The target is a DNA-binding protein from Oscillospiraceae, or possibly one domain of it. The site spans helical segments and loops, and combines hydrophobic side chains with several basic ones. The binder is an antibody Fv. All structures and binding outcomes described here come from computation, not measurement.

Target sequence: MNSELVRKLREQYPNHIPLDVAAPLLGVSQRQLSKLIAAGREPFSLIGANIGIQQRYVRVYTERLIAYLNGELF

Starting design: VH: EVQLQQPGPVLVKPGPSVKISCKASGFTFTGYTMHWVKQSHGKSLEWIGLVSPRFGFAYYNQQFKGKATLTVDTSSSTAYMDLNSLTSEDSAVYYCTRDDGKKDILDVWGTGTTVTVSS VL: QIVLTQSPALMAASPGEKVTITCSVSSSIESRALHWYQQKSETSPKPWIYGGSKLASGVPVRFSGSGSGTSYSLTISSMEAEDAATYYCQQDKQLPETFGGGTKLEIK

Modelled complex:
């Protein structure tokens, strides 16, 4: 992933990236990304989680997404 | 024009594997997720899984995990499905299809590949 | 997983008749997640109605979709011979995505 893009993502989204920003980076639609994370299987269970009441909210963690896109997710 | 081209019918023996291609044309391949669907006996449609051409990751229906492998080759704009350990239960028509991404409907369907596993 | 049950499995209609096909969903979904496909013999499925009610490109206006929650329908206001096909509903609310068993519509 482009180092300039990584710097901008960290500045603008220090903790969480909105789904509409994260989804294009992963080559999926926003709804697809939400469903993939909600399904609870890797790799998407490592980069995000359902965090809302009644599982209505999906969150993507900035550093985990960056690590995944760089082939470094642990 | 937007197309997904699949091979014609294949007749295979039980045991080995078959790899089905899905050649995309008329759109930016890396902009859409590709899905695969099994149709048994001209009736039941079963979702096999999806693949993202941008990263090549795949997500499988649990019923097909271990049976199907979904891959892409972005240089040729082609998605692939590999079916292993073939049995007569794998005899079906297999479609690749494109997720619209905005409307979320599967908007472009491949020509379909009939797989017949002989005894 | 979310189960879709279509009714009837098979029906016939004369030209000009109103046709209604139903799709019952095992748990409530938003209409955005409910789609319909038309499949004619020996051909691939075609997108027909998306988001519960919106017509795909090229679909005649005699078709409509409606419903919410656990109950959805596809309606043809006046049956034409070219409408004979199998219709499938599909949900994309949850993975795995699932399809109804289909409704085969024949012309009398």
């Amino acid at each position: 992933m482009n180092s300039e893009l990584v710097r901008k993502l960290r500045e603008q989204y220090p903790n969480h990236i909105p789904l509409d920003v994260a989804a294009p980076l992963l080559g999926v639609s926003q709804r697809q990304l939400s469903k993939l994370i909600a399904a609870g299987r890797e790799p998407f269970s490592l980069i995000g989680a359902n965090i809302g009441i009644q599982q209505r909210y999906v969150r993507v963690y900035t550093e985990r997404l960056i690590a995944y896109l760089n082939g470094e997710l642990f | 024009e937007v197309q997904l081209q699949q091979p014609g019918p294949v007749l295979v023996k039980p045991g080995p594997s078959v790899k089905i291609s899905c050649k995309a044309s008329g759109f930016t391949f890396t902009g859409y997720t590709m899905h695969w669907v099994k149709q048994s006996h001209g009736k039941s449609l079963e979702w096999i899984g999806l693949v993202s051409p941008r990263f090549g990751f795949a997500y499988y229906n649990q019923q097909f995990k271990g049976k199907a492998t979904l891959t892409v080759d972005t240089s040729s704009s082609t998605a692939y499905m590999d079916l292993n350990s073939l049995t007569s239960e794998d005899s079906a028509v297999y479609y690749c299809t494109r997720d619209d991404g905005k409307k979320d409907i599967l908007d472009v369907w491949g020509t379909g590949t009939t797989v017949t596993v002989s005894s | 997983q979310i189960v879709l049950t279509q009714s009837p499995a098979l029906m016939a209609a004369s030209p000009g008749e109103k046709v209604t096909i139903t799709c019952s969903v095992s748990s409530s979904i938003e209409s955005r997640a409910l789609h319909w496909y038309q499949q004619k013999s020996e051909t691939s499925p075609k997108p027909w109605i998306y988001g519960g009610s919106k017509l795909a490109s090229g679909v005649p206006v005699r078709f409509s979709g409606s419903g919410s929650g656990t109950s959805y329908s596809l309606t043809i206001s006046s049956m034409e011979a070219e409408d004979a096909a199998t219709y499938y509903c599909q949900q994309d609310k949850q993975l795995p995505e699932t399809f109804g068993g289909g409704t085969k519509l024949e012309i009398k």

Residues are numbered sequentially along each chain, not by an antibody scheme. Binder residues are marked heavy or light. Initially, heavy CDR-H2 lies against target Leu26, Val28, Leu36 and Phe44, while acidic residues in CDR-H3 and CDR-L3 meet target Arg31 and Lys35. Each mutant is made from, and compared with, the best design so far, called the incumbent.

## Mutant 1

Light p.Gln94Glu, in CDR-L3, is predicted to strengthen binding. The glutamine only grazes target Lys35, and the glutamate grazes target Lys35 and Gln55. No salt bridge forms, so the benefit may come from longer-range attraction to a basic surface. This mutant becomes the incumbent.

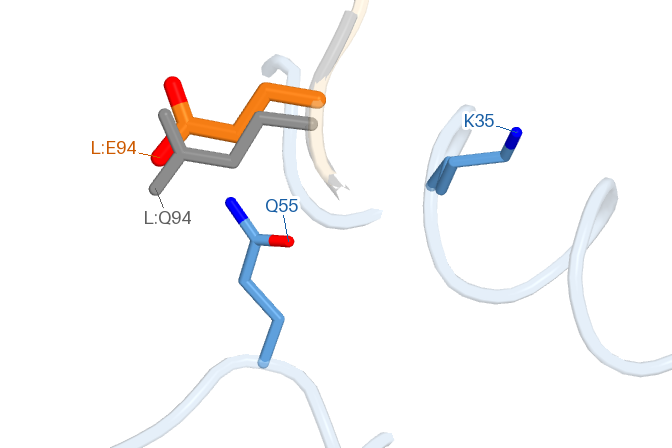
Light p.Gln94Glu beside target Lys35 and Gln55, with the old side chain gray, the new one orange and target residues blue, as in all close-ups. These views use one predicted model apiece and draw its polar contacts as dashes; the text goes by what most predictions agree on, which may be fewer bonds.

## Mutant 2

Heavy p.Phe55Val + p.Asp99Asn is expected to enhance affinity greatly. In CDR-H2, the phenylalanine packs against target Leu26, Tyr68 and Leu69, whereas valine keeps only Leu26. Heavy position 99, in CDR-H3, just brushes target Gln32 in either form.

Elsewhere, heavy His35 and Asp104 gain hydrogen bonds to target Gln32 and Ser29, respectively, and heavy Arg54 settles against target Leu26. Heavy Tyr59 loses its hydrogen bond to target Arg41. The interface may seat better overall, but this comparison cannot apportion the credit. Both mutations are carried forward.

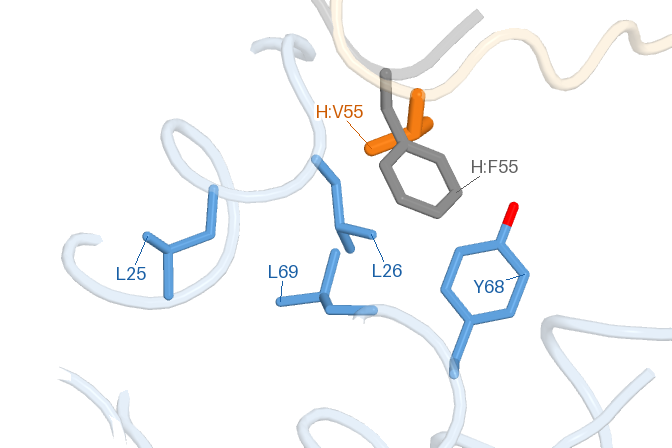
Heavy p.Phe55Val with target Leu25, Leu26, Tyr68 and Leu69.

## Mutant 3

With heavy p.Tyr59Phe, in CDR-H2, predicted binding is essentially unchanged. Either ring lies against target Leu36, Ala39 and Arg41, which suggests that the hydroxyl is dispensable. The hydrogen bond from heavy His35 to target Gln32 disappears at no evident cost. The incumbent stays.

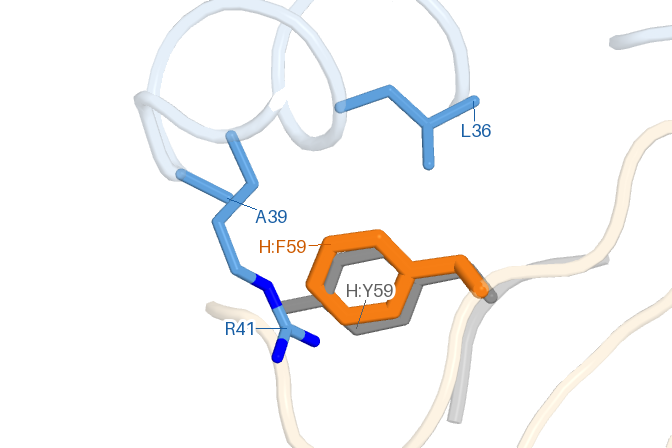
Heavy p.Tyr59Phe with target Leu36, Ala39 and Arg41.

## Mutant 4

Heavy p.Asp104Gly, in CDR-H3, is predicted to weaken binding. The aspartate hydrogen-bonds to target Ser29 and forms a salt bridge with target Arg31. Glycine, having no side chain, keeps only a faint contact with that arginine. Losing a well-placed carboxylate probably accounts for the decline, and the mutation is dropped.

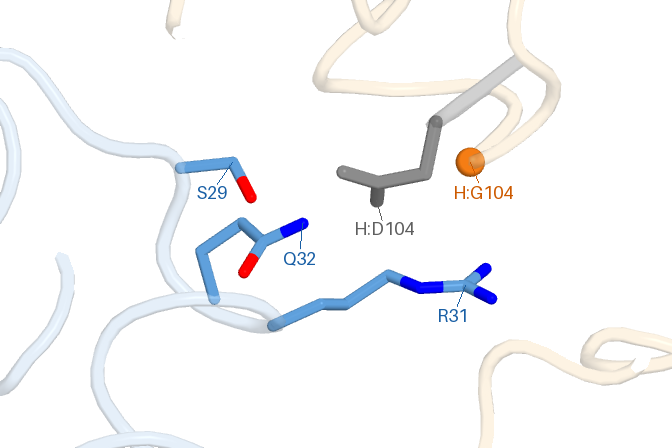
Heavy p.Asp104Gly with target Ser29, Arg31 and Gln32.

## Mutant 5

Predicted binding is improved by heavy p.Gly101Asn, also in CDR-H3. The glycine hardly reaches target Ser29, while the asparagine rests against it. A small polar side chain plausibly fills spare room beside this polar loop residue. The mutant takes over as incumbent.

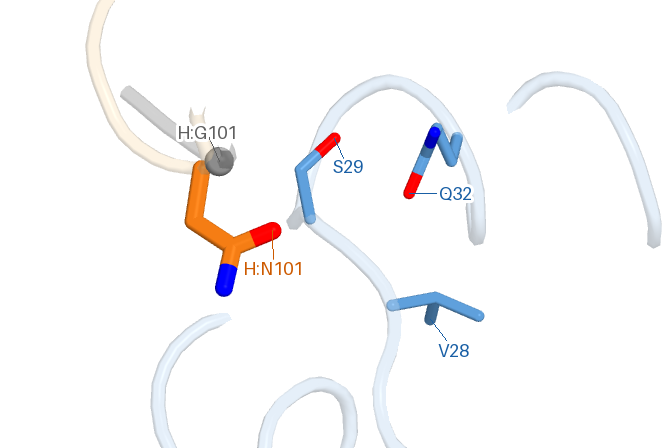
Heavy p.Gly101Asn with target Val28, Ser29 and Gln32.

## Mutant 6

Light p.Lys93Leu, in CDR-L3, leaves predicted binding about the same. Both residues hydrogen-bond to target Arg56 through their backbone, which may be why the side chain matters little here. Heavy Tyr59 regains its hydrogen bond to target Arg41 without apparent benefit. The mutation is not kept.

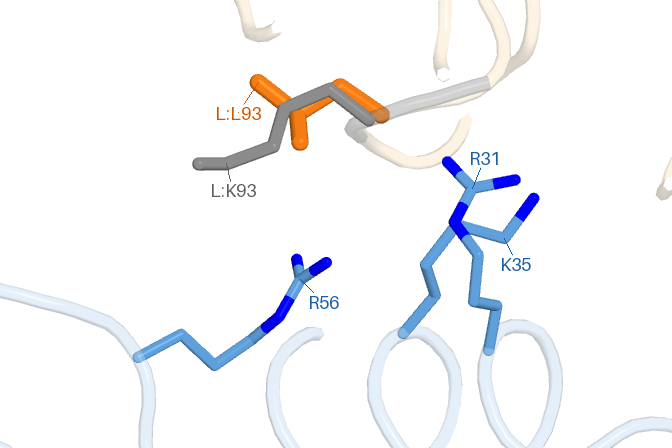
Light p.Lys93Leu with target Arg31, Lys35 and Arg56.

## Mutant 7

Heavy p.Asp104Glu is expected to reduce affinity. In the present incumbent, the aspartate hydrogen-bonds to target Ser29 and packs against target Arg31. Glutamate does both and adds a salt bridge to the arginine, so the local contacts do not explain the result. Heavy Arg54, however, loses its hydrogen bond to the backbone of target Leu25, hinting that the longer side chain shifts the fit. Aspartate is retained.

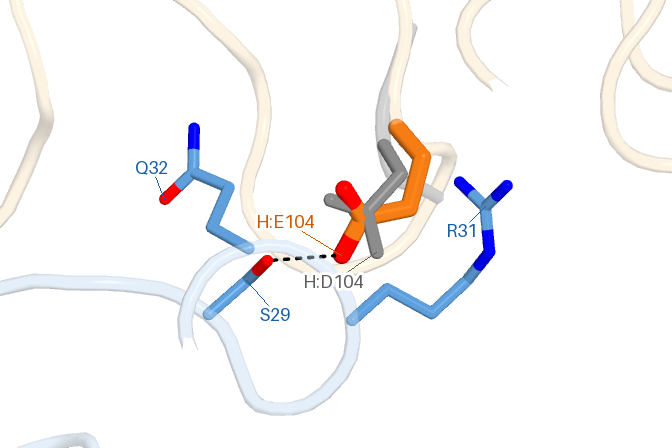
Heavy p.Asp104Glu with target Ser29, Arg31 and Gln32.

## Mutant 8

The reversion heavy p.Val55Phe is less likely to bind, by the model. The ring keeps the contact with target Leu26 and adds Tyr68, while heavy Phe57 and Asn99 gain packing against target Glu42 and Gln32, respectively. But heavy Arg54 no longer packs against target Leu25 and Gly27, and heavy Asn101 leaves target Ser29.

The bulky ring may keep other residues from seating. This single mutation suggests that valine contributed to the gain in mutant 2, and valine stays.

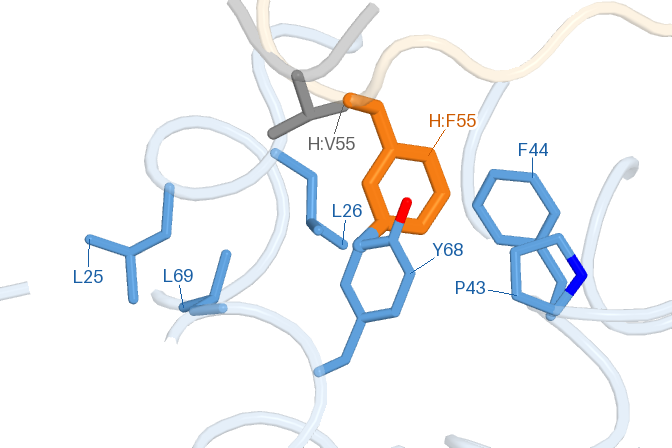
Heavy p.Val55Phe with target Leu25, Leu26, Pro43, Phe44, Tyr68 and Leu69.

## Mutant 9

Heavy p.Phe57Pro, in CDR-H2, has little effect on predicted binding. The phenylalanine covers target Val28, Leu36 and Phe44, whereas proline meets only target Pro43. Heavy Leu50 now reaches target Leu36, and heavy Val55 reaches target Pro43 and Phe44. Heavy Arg54 gives up its backbone partners, target Pro24 and Leu25, along with its packing against the latter. Redistributed hydrophobic contacts appear to offset these losses. The incumbent stands.

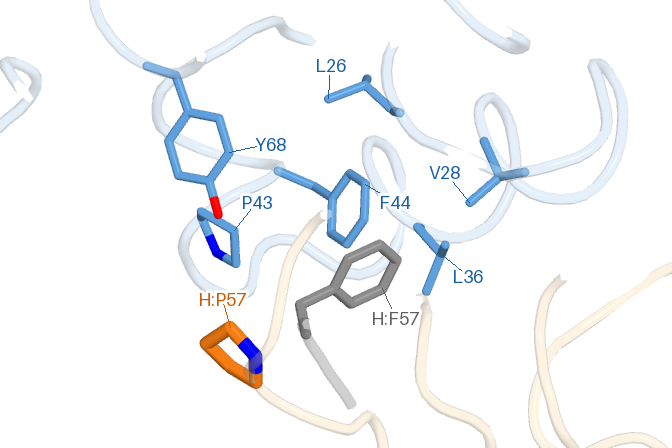
Heavy p.Phe57Pro with target Leu26, Val28, Leu36, Pro43, Phe44 and Tyr68.

## Mutant 10

For heavy p.Tyr32Asp, in CDR-H1, expected affinity is about level. Each residue makes only glancing contact with target Gly27, so the position seems peripheral. Heavy Asn101 gains a hydrogen bond to the backbone of target Gly27 and packing against target Val28, with no net advantage. The mutation is set aside.

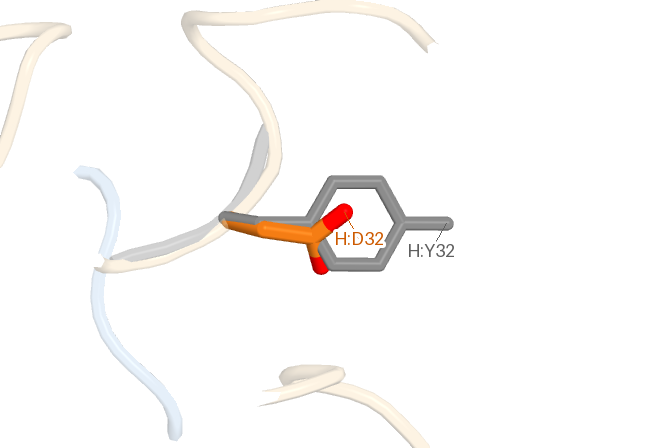
Heavy p.Tyr32Asp, with no target residue near enough to be drawn.

## Mutant 11

Predicted binding is reduced by heavy p.Arg54Tyr, in CDR-H2. Both side chains lie along target Leu25, Leu26 and Gly27, but only arginine hydrogen-bonds to the backbone of target Pro24 and Leu25. Heavy Asn101 also loses its packing against target Ser29.

Arginine is well suited to donating hydrogen bonds to carbonyls at a helix end. Mutant 9 loses those bonds harmlessly, though, so their loss may matter here because no new packing compensates. Arginine remains.

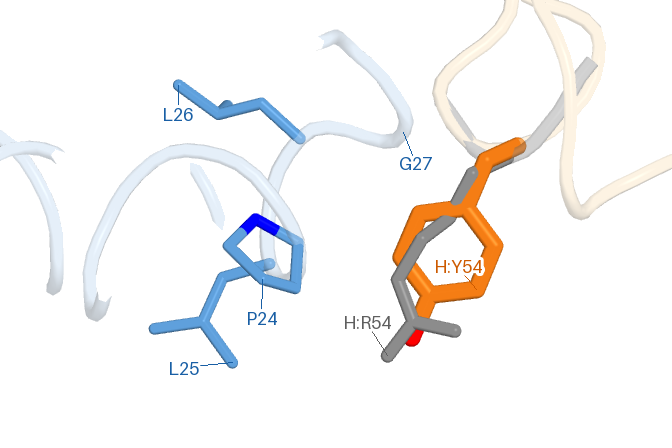
Heavy p.Arg54Tyr with target Pro24, Leu25, Leu26 and Gly27.

## Mutant 12

Heavy p.Tyr59Val + light p.Lys93Arg is about as likely to bind as the incumbent, by the model. Valine keeps the contact with target Leu36 but not those with Ala39 and Arg41. The new arginine preserves the backbone hydrogen bond to target Arg56 while bringing like charges together.

Heavy framework Lys65 is no longer close to the similarly charged target Arg41, and light Asp92 loses its backbone hydrogen bond to target Arg31. These effects may be small or may cancel. Neither mutation is adopted.

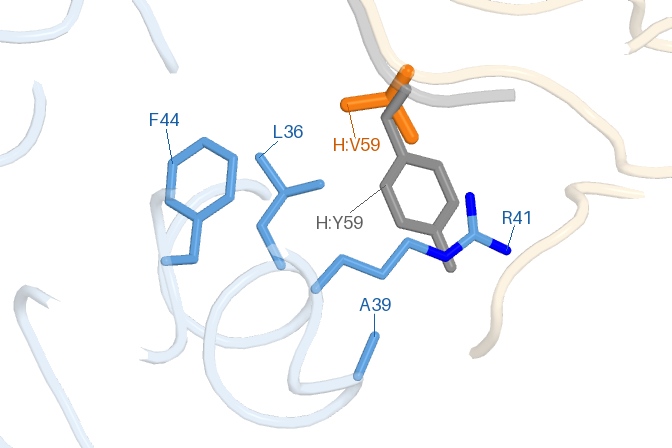
Heavy p.Tyr59Val with target Leu36, Ala39, Arg41 and Phe44.

## Mutant 13

Heavy p.Asp104Thr + light p.Leu95Glu is predicted to weaken binding severely. The model cannot place this mutant reliably, so its contacts are unknown. In the incumbent, heavy Asp104 engages target Ser29 and Arg31, and light Leu95, in CDR-L3, lies against target Lys35 and Leu36. Removing the carboxylate from the first position, or putting a charge beside a leucine at the second, could each be costly. Both mutations are discarded.

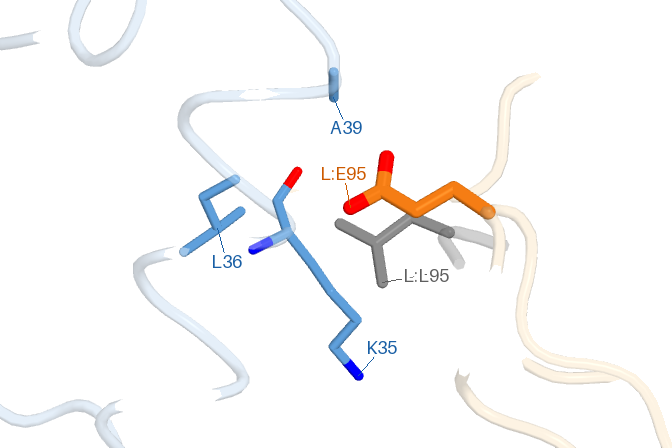
Light p.Leu95Glu, with the mutant laid onto the incumbent's pose, beside target Lys35, Leu36 and Ala39.

## Mutant 14

With heavy p.Asp104Ser + light p.Lys93Gly, predicted binding is sharply reduced. Serine hydrogen-bonds to target Arg31 but lacks the aspartate's bond to target Ser29. Glycine loses the backbone hydrogen bond to target Arg56 and only skims Arg31, Lys35 and Arg56, perhaps because it loosens the loop. Heavy Asn101 also stops packing against target Ser29. Either mutation, or both, could be responsible, and the incumbent is kept.

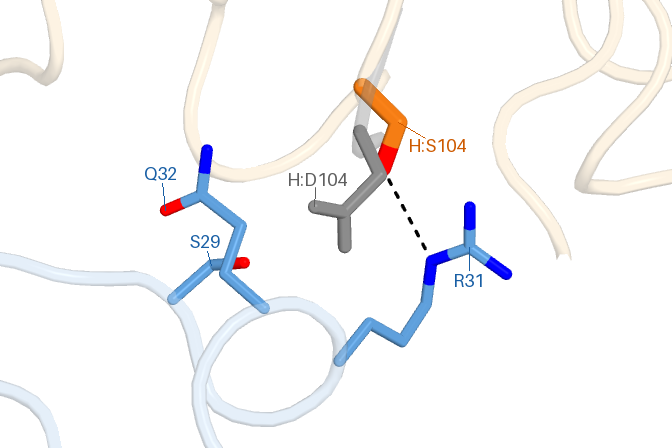
Heavy p.Asp104Ser with target Ser29, Arg31 and Gln32.

## Mutant 15

Heavy p.Phe57Met + p.Asp104Gln is expected to reduce affinity substantially. Methionine keeps target Phe44 and adds Pro43, but leaves Val28 and Leu36. Glutamine reproduces the aspartate's contacts with target Ser29 and Arg31, without its charge. Heavy Asn101 loses its packing against target Ser29, and light Asp92 its backbone bond to target Arg31.

Earlier single mutants make heavy position 104 the likelier cause, although methionine is never tested alone. The pair is rejected.

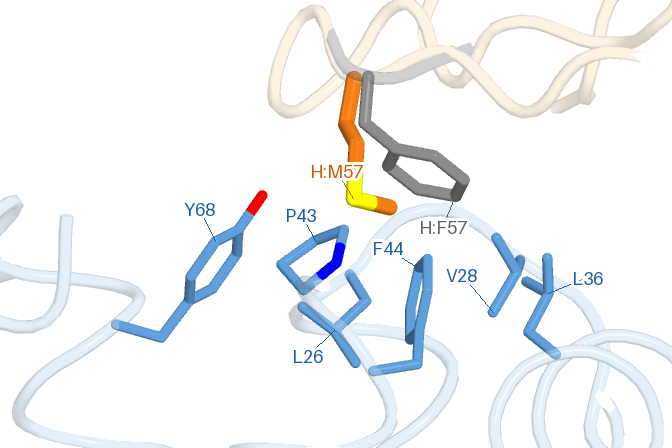
Heavy p.Phe57Met with target Leu26, Val28, Leu36, Pro43, Phe44 and Tyr68.

## Mutant 16

Heavy p.Thr33Met + light p.Glu97Trp is far less likely to bind, by the model. In CDR-H1, methionine still packs against target Val28 and Gln32 but loses the threonine's hydrogen bond to the latter. In CDR-L3, tryptophan trades the salt bridge with target Lys35 for packing against target Gln32.

Light Asp92 picks up a salt bridge to target Lys35. However, heavy His35, Val55 and Asn101 lose their respective interactions with target Gln32, Leu26 and Ser29. The larger side chains may crowd the target glutamine, though their effects cannot be separated. Neither is carried forward.

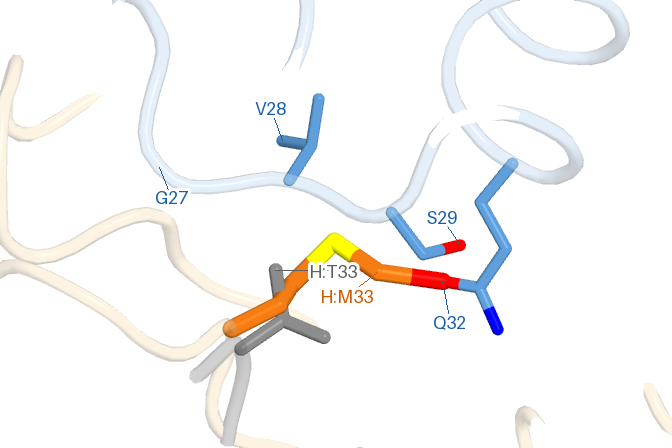
Heavy p.Thr33Met with target Gly27, Val28, Ser29 and Gln32.

## Mutant 17

Predicted binding is effectively unchanged by heavy p.Val55Ile. Isoleucine keeps target Leu26 and also reaches Tyr68, while light Lys93 comes near the like charge of target Arg56. Because phenylalanine reaches that tyrosine too, its penalty probably reflects bulk or shape more than the contact itself. The incumbent keeps valine.

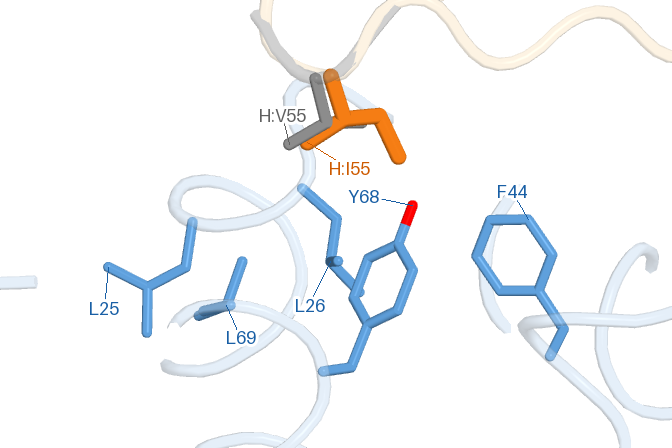
Heavy p.Val55Ile with target Leu25, Leu26, Phe44, Tyr68 and Leu69.

## Mutant 18

Light p.Glu97Asp is predicted neither to strengthen nor to weaken binding appreciably. Both acids form a salt bridge with target Lys35, whose flexible side chain can presumably accommodate either length. The incumbent is unchanged.

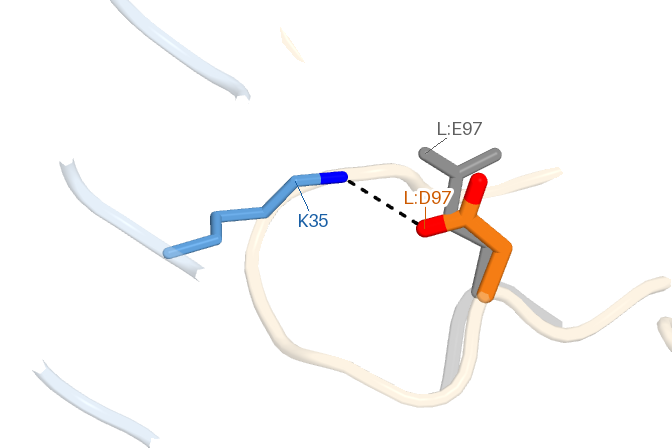
Light p.Glu97Asp with target Lys35.

## Final design and target preferences

The best design is mutant 5, which carries heavy p.Phe55Val + p.Asp99Asn + p.Gly101Asn and light p.Gln94Glu. Its predicted binding is much stronger than that of the starting design, and its interface is modelled with confidence.

Final design: VH: EVQLQQPGPVLVKPGPSVKISCKASGFTFTGYTMHWVKQSHGKSLEWIGLVSPRVGFAYYNQQFKGKATLTVDTSSSTAYMDLNSLTSEDSAVYYCTRNDNKKDILDVWGTGTTVTVSS VL: QIVLTQSPALMAASPGEKVTITCSVSSSIESRALHWYQQKSETSPKPWIYGGSKLASGVPVRFSGSGSGTSYSLTISSMEAEDAATYYCQQDKELPETFGGGTKLEIK

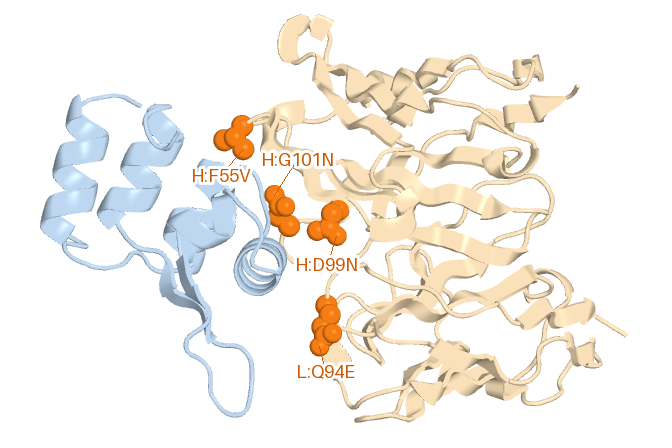
The whole final complex, with the target pale blue, the binder pale orange and side chains that differ from the start shown as orange spheres.

Around target Ser29 and Arg31, the predictions favor short polar side chains: asparagine at heavy 101 and aspartate at heavy 104. Every mutant replacing that aspartate fares worse, even with glutamate. Near target Lys35 they favor acids, with glutamate at light 94 and either acid at light 97. Light Asp92 pairs with target Arg31 but is not varied.

Along target Pro24 to Gly27, the predictions favor arginine over tyrosine at heavy 54, and a compact branched residue, valine or isoleucine, over phenylalanine at heavy 55. The hydrophobic surface around target Leu36 and Phe44 allows more freedom at heavy 57 and 59, and heavy 32 also appears tolerant.

Heavy Thr33 at target Gln32, light Leu95 at target Leu36, and the light 93 backbone bond to target Arg56 seem worth preserving, although that evidence comes from combined mutations. Overall, the predictions argue against adding bulk near target Leu26 or Gln32, and against any change to the length or charge of heavy Asp104.